The target was an excisionase-family DNA binding domain-containing protein from Acidaminococcaceae, possibly a single domain of it: MNEEKNTKDSTINSEDLIYVEDVIKMFGGKITKNIIYAWIREKKLPAMKVGRRFVFSRKRVQAFMAKRLGLAS

The starting binder was a nanobody: QVQLQESGGGLVQAGGSLRLSCAASGNTDNIVAMGWYRQAPGKERELVASILLNRYIKYADSVKGRFTISRDNAKNTVYLQMNSLKPEDTAVYYCAALAWTGNAGEFHDISVMDYWGQGTQVTVSS

The site centred on the target's strand residues Met48, Lys49, Val50 and Val55, with loop residues Leu17 and Ala47 alongside. The binder's CDR3 hydrogen-bonded along the target backbone and laid Trp100 across this largely hydrophobic patch, while CDR2 added Leu52 and Tyr56. Numbering is sequential along each chain, not an antibody scheme. All structures and binding effects here are a model's presumably reasonable estimates, and none was measured.

The first variant swapped asparagine 30 to arginine and glycine 105 to leucine, and predicted affinity was lower. Asn30 had only grazed target Arg60, while Gly105 had made a backbone hydrogen bond with target Lys49. The variant could not be placed reliably, so the cause stayed unclear.

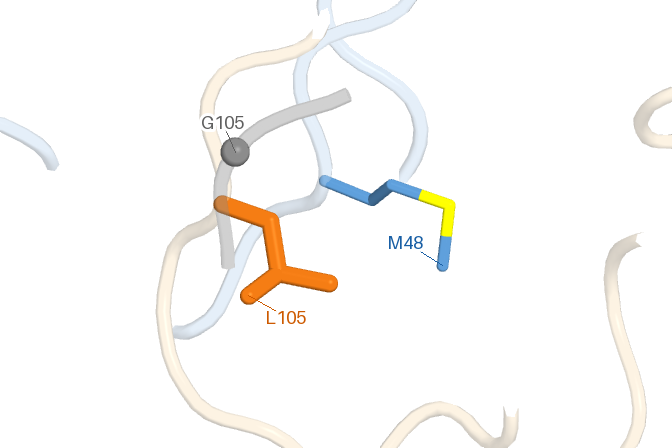
Glycine 105 to leucine beside target Met48, with the old residue gray, the new one orange and the target's residues blue. These views use one predicted model apiece and draw its polar contacts as dashes; a bond that most other predictions lack is treated as absent in the text.

Swapping leucine 52 to phenylalanine weakened the modelled interaction. Leu52 had rested against target Met48. No dependable complex emerged, but the ring may have been too bulky for that space.

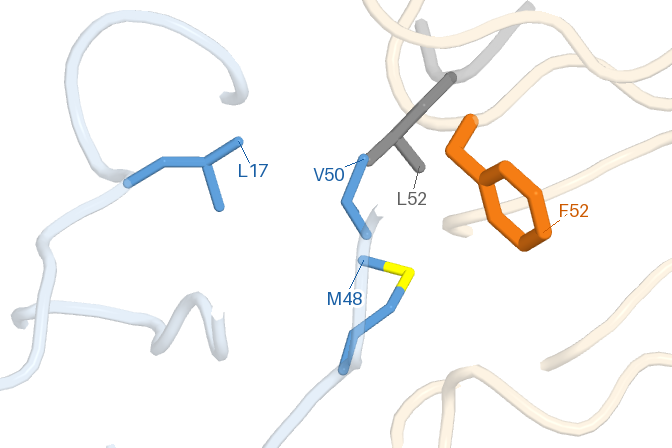
Leucine 52 to phenylalanine, with target Leu17, Met48 and Val50.

Glycine 102 to valine with glycine 105 to threonine left predicted affinity about the same. Val102 found no lasting partner, and Thr105 kept the backbone bond to target Lys49, so that bond did not require glycine. Elsewhere, added packing by binder Trp100 and Ala104 may have offset lost contacts, including that of Leu52 with target Met48.

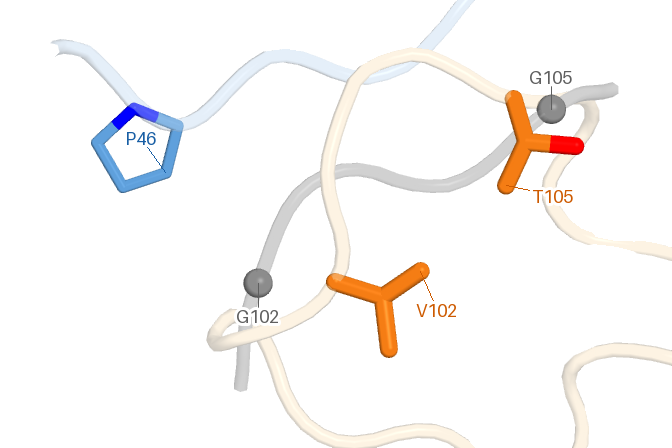
Glycine 105 to threonine and glycine 102 to valine, with target Pro46.

For aspartate 29 to glutamate with asparagine 54 to leucine, the predicted effect was negative. Asp29 had brushed target Ser10 to Ile12, and Asn54 target Ser14. Such faint contacts did not explain the loss, and the new binding geometry was uncertain.

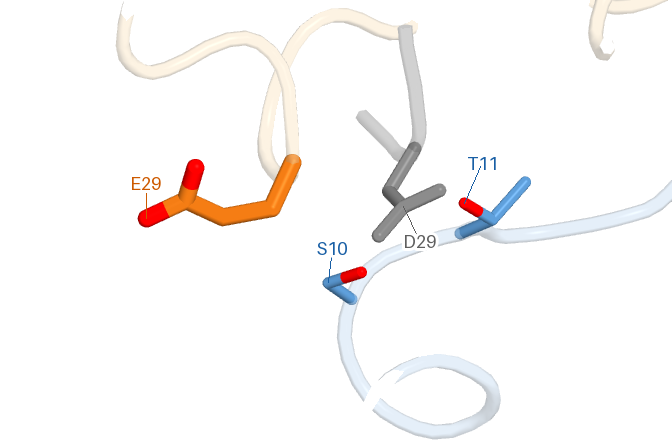
Aspartate 29 to glutamate, with target Ser10 and Thr11.

Combining tyrosine 56 to histidine, tryptophan 100 to phenylalanine and alanine 104 to isoleucine lowered predicted affinity. Tyr56 had covered target Leu17 and Val50 and hydrogen-bonded to Tyr19. Binder Trp100 had spanned the central patch, and Ala104 had bonded to the backbone of target Ala47. Smaller rings plausibly covered less surface, but with three swaps and no reliable structure, none could be singled out.

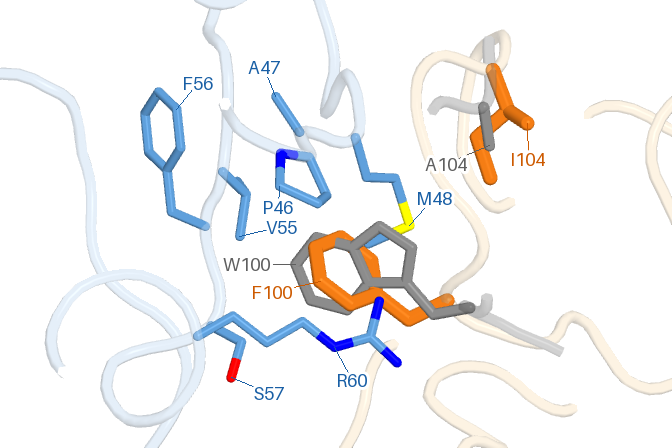
Tryptophan 100 to phenylalanine and alanine 104 to isoleucine, with target residues including Ala47, Met48, Phe56 and Arg60.

With valine 32 to alanine, the modelled interaction got stronger. This CDR1 position moved from target Ile12 to Met48, suggesting that a smaller side chain let the binder settle differently. Binder Phe107 gained a backbone bond with target Lys49, and Asp29 replaced Trp100 in bonding to target Arg60, although Asn103 lost its bonds to the target backbone. This became the baseline.

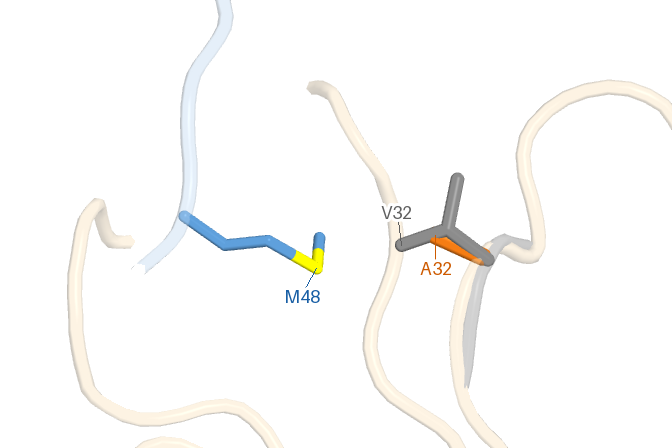
Valine 32 to alanine near target Met48, with the old binder laid onto the new pose.

Leucine 52 to glutamate made predicted affinity much lower. In the baseline, Leu52 lay against target Leu17 and Met48. The variant had no trustworthy placement, probably because burying a charge among these nonpolar side chains is costly.

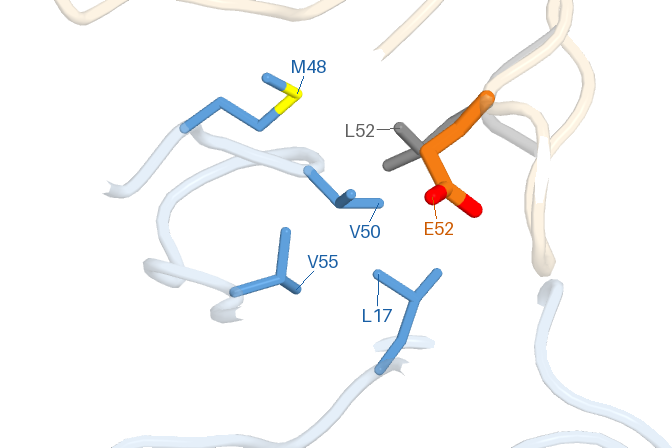
Leucine 52 to glutamate, laid onto the earlier design's pose, with target Leu17, Met48, Val50 and Val55.

The predicted effect of asparagine 103 to aspartate was neutral. Asn103 had hardly reached target Lys43, whereas Asp103 formed a salt bridge with it. Surface charge pairs often gain little over their interactions with water, which may have applied here. The baseline kept asparagine.

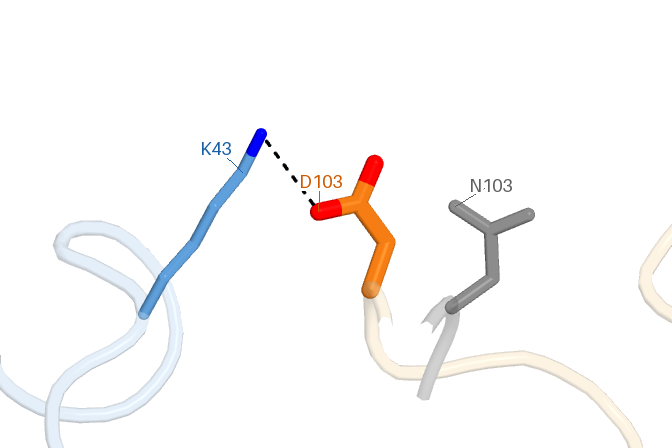
Asparagine 103 to aspartate, with target Lys43.

Pairing leucine 52 to isoleucine with glutamate 106 to lysine gave a weaker modelled interaction. Ile52 held on to target Leu17 but lost Met48. Lys106 gave up glutamate's contact with target Val50 and its hydrogen bond to the backbone of Gly51, and brought a positive charge near target Lys49. Either swap could have been responsible.

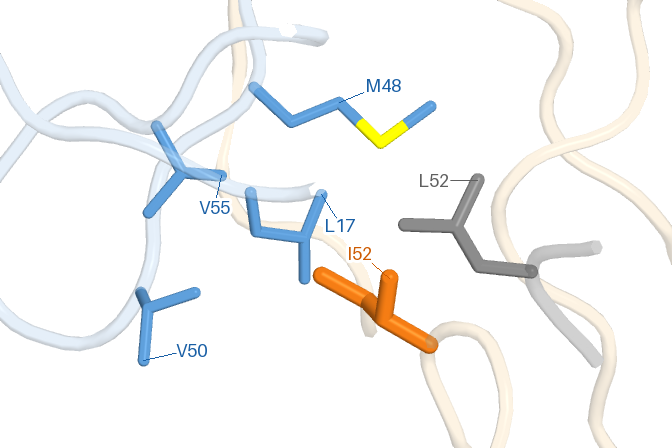
Leucine 52 to isoleucine, with target Leu17, Met48, Val50 and Val55.

Aspartate 29 to serine, leucine 98 to alanine and asparagine 103 to aspartate together raised predicted affinity. Ser29 kept the backbone hydrogen bond to target Arg60, and Asp103 again paired with target Lys43. Ala98 largely withdrew from target Met48 while binder Val112 came against it, and Ala104 gained packing with target Ala47. Since Asp103 alone had been neutral, repacking around Met48 was a plausible but unisolated cause. All three swaps entered the baseline.

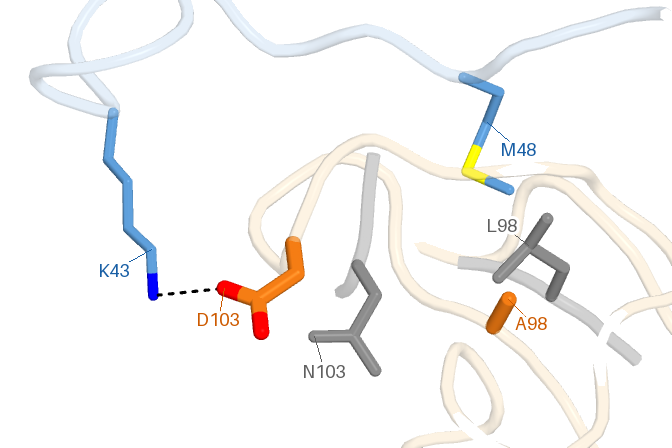
Asparagine 103 to aspartate and leucine 98 to alanine, with target Lys43 and Met48.

After alanine 99 to methionine, the modelled interaction was essentially unchanged. Both residues only skimmed target Met48, so the longer side chain apparently had nothing to fill. Binder Leu53 picked up a contact with target Glu15, but the swap was not kept.

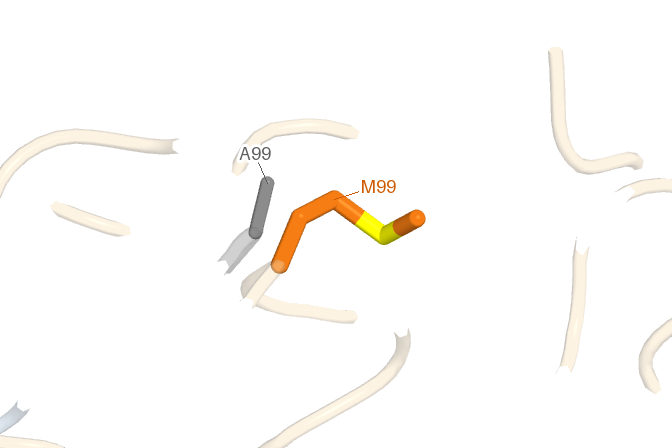
Alanine 99 to methionine, with no target residue close enough to draw.

Tyrosine 59 to arginine with glutamate 106 to aspartate had no appreciable predicted effect. Position 59 had no stable target contact in either form. Asp106 lost the packing with target Val50 and the bond to Gly51, suggesting that glutamate's contacts were dispensable.

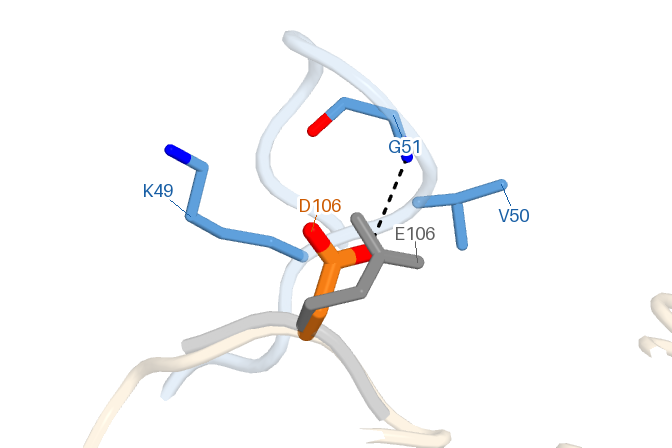
Glutamate 106 to aspartate, with target Lys49, Val50 and Gly51.

When glutamate 106 to asparagine came with valine 112 to aspartate, predicted affinity fell. Asn106 made only glancing contacts, and Asp112 lost valine's hold on target Met48. Because the similarly sized aspartate had been tolerated at 106, replacing a hydrophobic contact with a charge at 112 seemed the likelier cause.

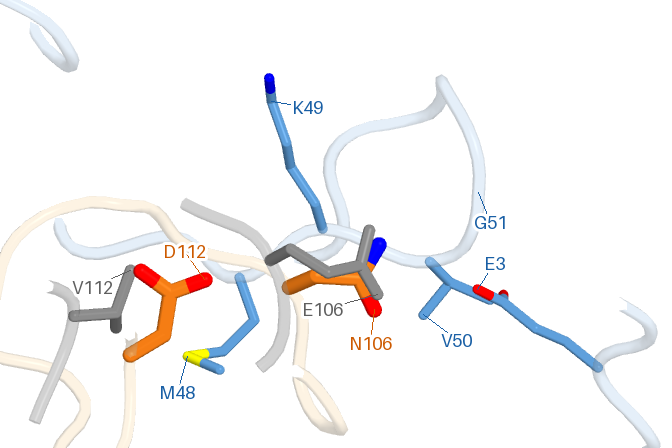
Glutamate 106 to asparagine and valine 112 to aspartate, with target Glu3 and Met48 through Gly51.

A variant with leucine 52 to proline, tyrosine 56 to leucine and alanine 104 to serine had a strongly negative predicted effect. Leu52 and Tyr56 had both covered target Leu17, and Ala104 had sat against target Ala47. No credible arrangement was found. Proline may have distorted CDR2, and leucine could not reproduce tyrosine's hydrogen bond to target Tyr19, but their shares were unknown.

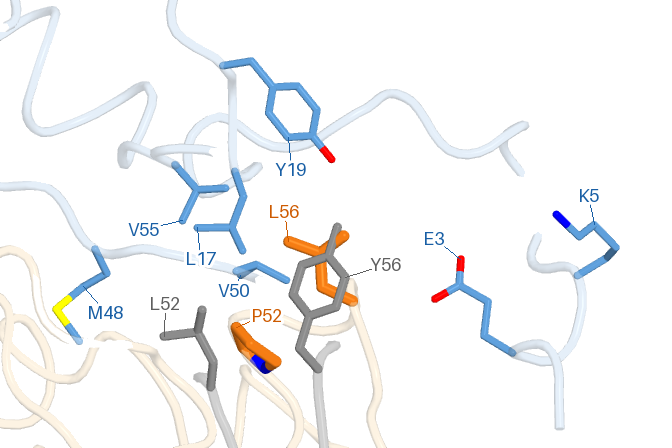
Tyrosine 56 to leucine and leucine 52 to proline, with target residues including Leu17, Tyr19, Met48 and Val50.

Reverting aspartate 103 to asparagine left predicted affinity level. A hydrogen bond to target Lys43 replaced the salt bridge, again suggesting that the charge added little. The baseline retained aspartate.

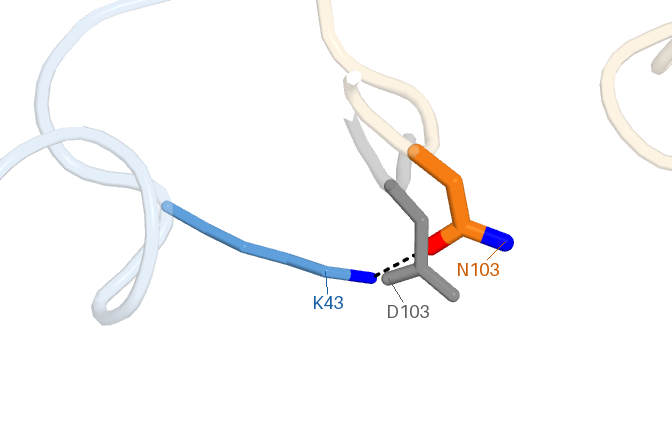
Aspartate 103 to asparagine, with target Lys43.

For leucine 53 to glycine with glutamate 106 to leucine, the predicted effect was positive. Gly53 nearly let go of target Leu17, while neighbouring Leu52 gained packing against target Met48 and Val55. Leu106 traded glutamate's contacts for nonpolar packing against target Lys49 and Gly51. Either the reseating of Leu52 or the new leucine may have helped, and both swaps were kept.

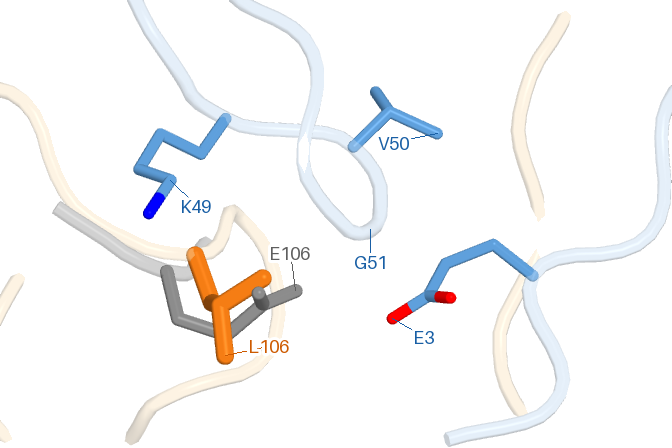
Glutamate 106 to leucine, with target Glu3, Lys49, Val50 and Gly51.

That variant was the best overall, with far higher predicted affinity than the start. It carried Ser29, Ala32, Gly53, Ala98, Asp103 and Leu106: QVQLQESGGGLVQAGGSLRLSCAASGNTSNIAAMGWYRQAPGKERELVASILGNRYIKYADSVKGRFTISRDNAKNTVYLQMNSLKPEDTAVYYCAAAAWTGDAGLFHDISVMDYWGQGTQVTVSS

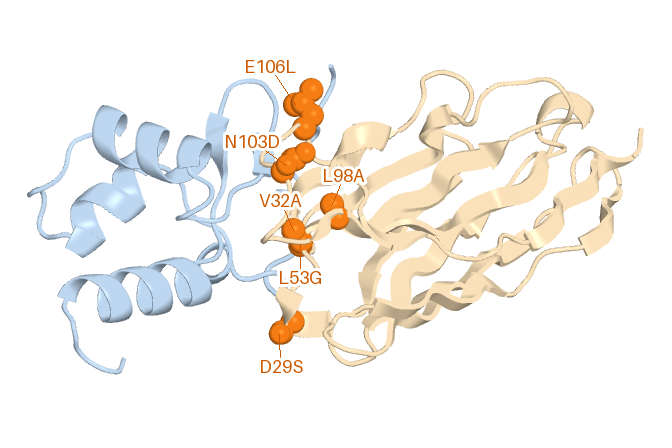
The final complex, with the target pale blue, the binder pale orange and side chains that differ from the start as orange spheres.

The predictions favored hydrophobic cover over target Leu17, Met48, Val50 and Val55. The binder supplied it through leucine at 52, aromatics at 56, 100 and 107, and valine at 112, with Tyr56 also hydrogen-bonding to target Tyr19. The backbones of binder residues 105 and 107 paired with target Lys49. The case for the aromatics rested mainly on contacts, since Tyr56 and Trp100 were swapped only in combinations and Phe107 never was.

Around that core, the predictions favored a small side chain at 32. Small residues at 53 and 98 and leucine at 106 were supported only alongside other swaps, while aspartate and asparagine served about equally at 103. The clearest thing to avoid was a charge or an aromatic ring at 52, where every variant replacing leucine had lower predicted affinity. Less certainly, the predictions also argued against a charge at 112 and smaller side chains at 56 or 100.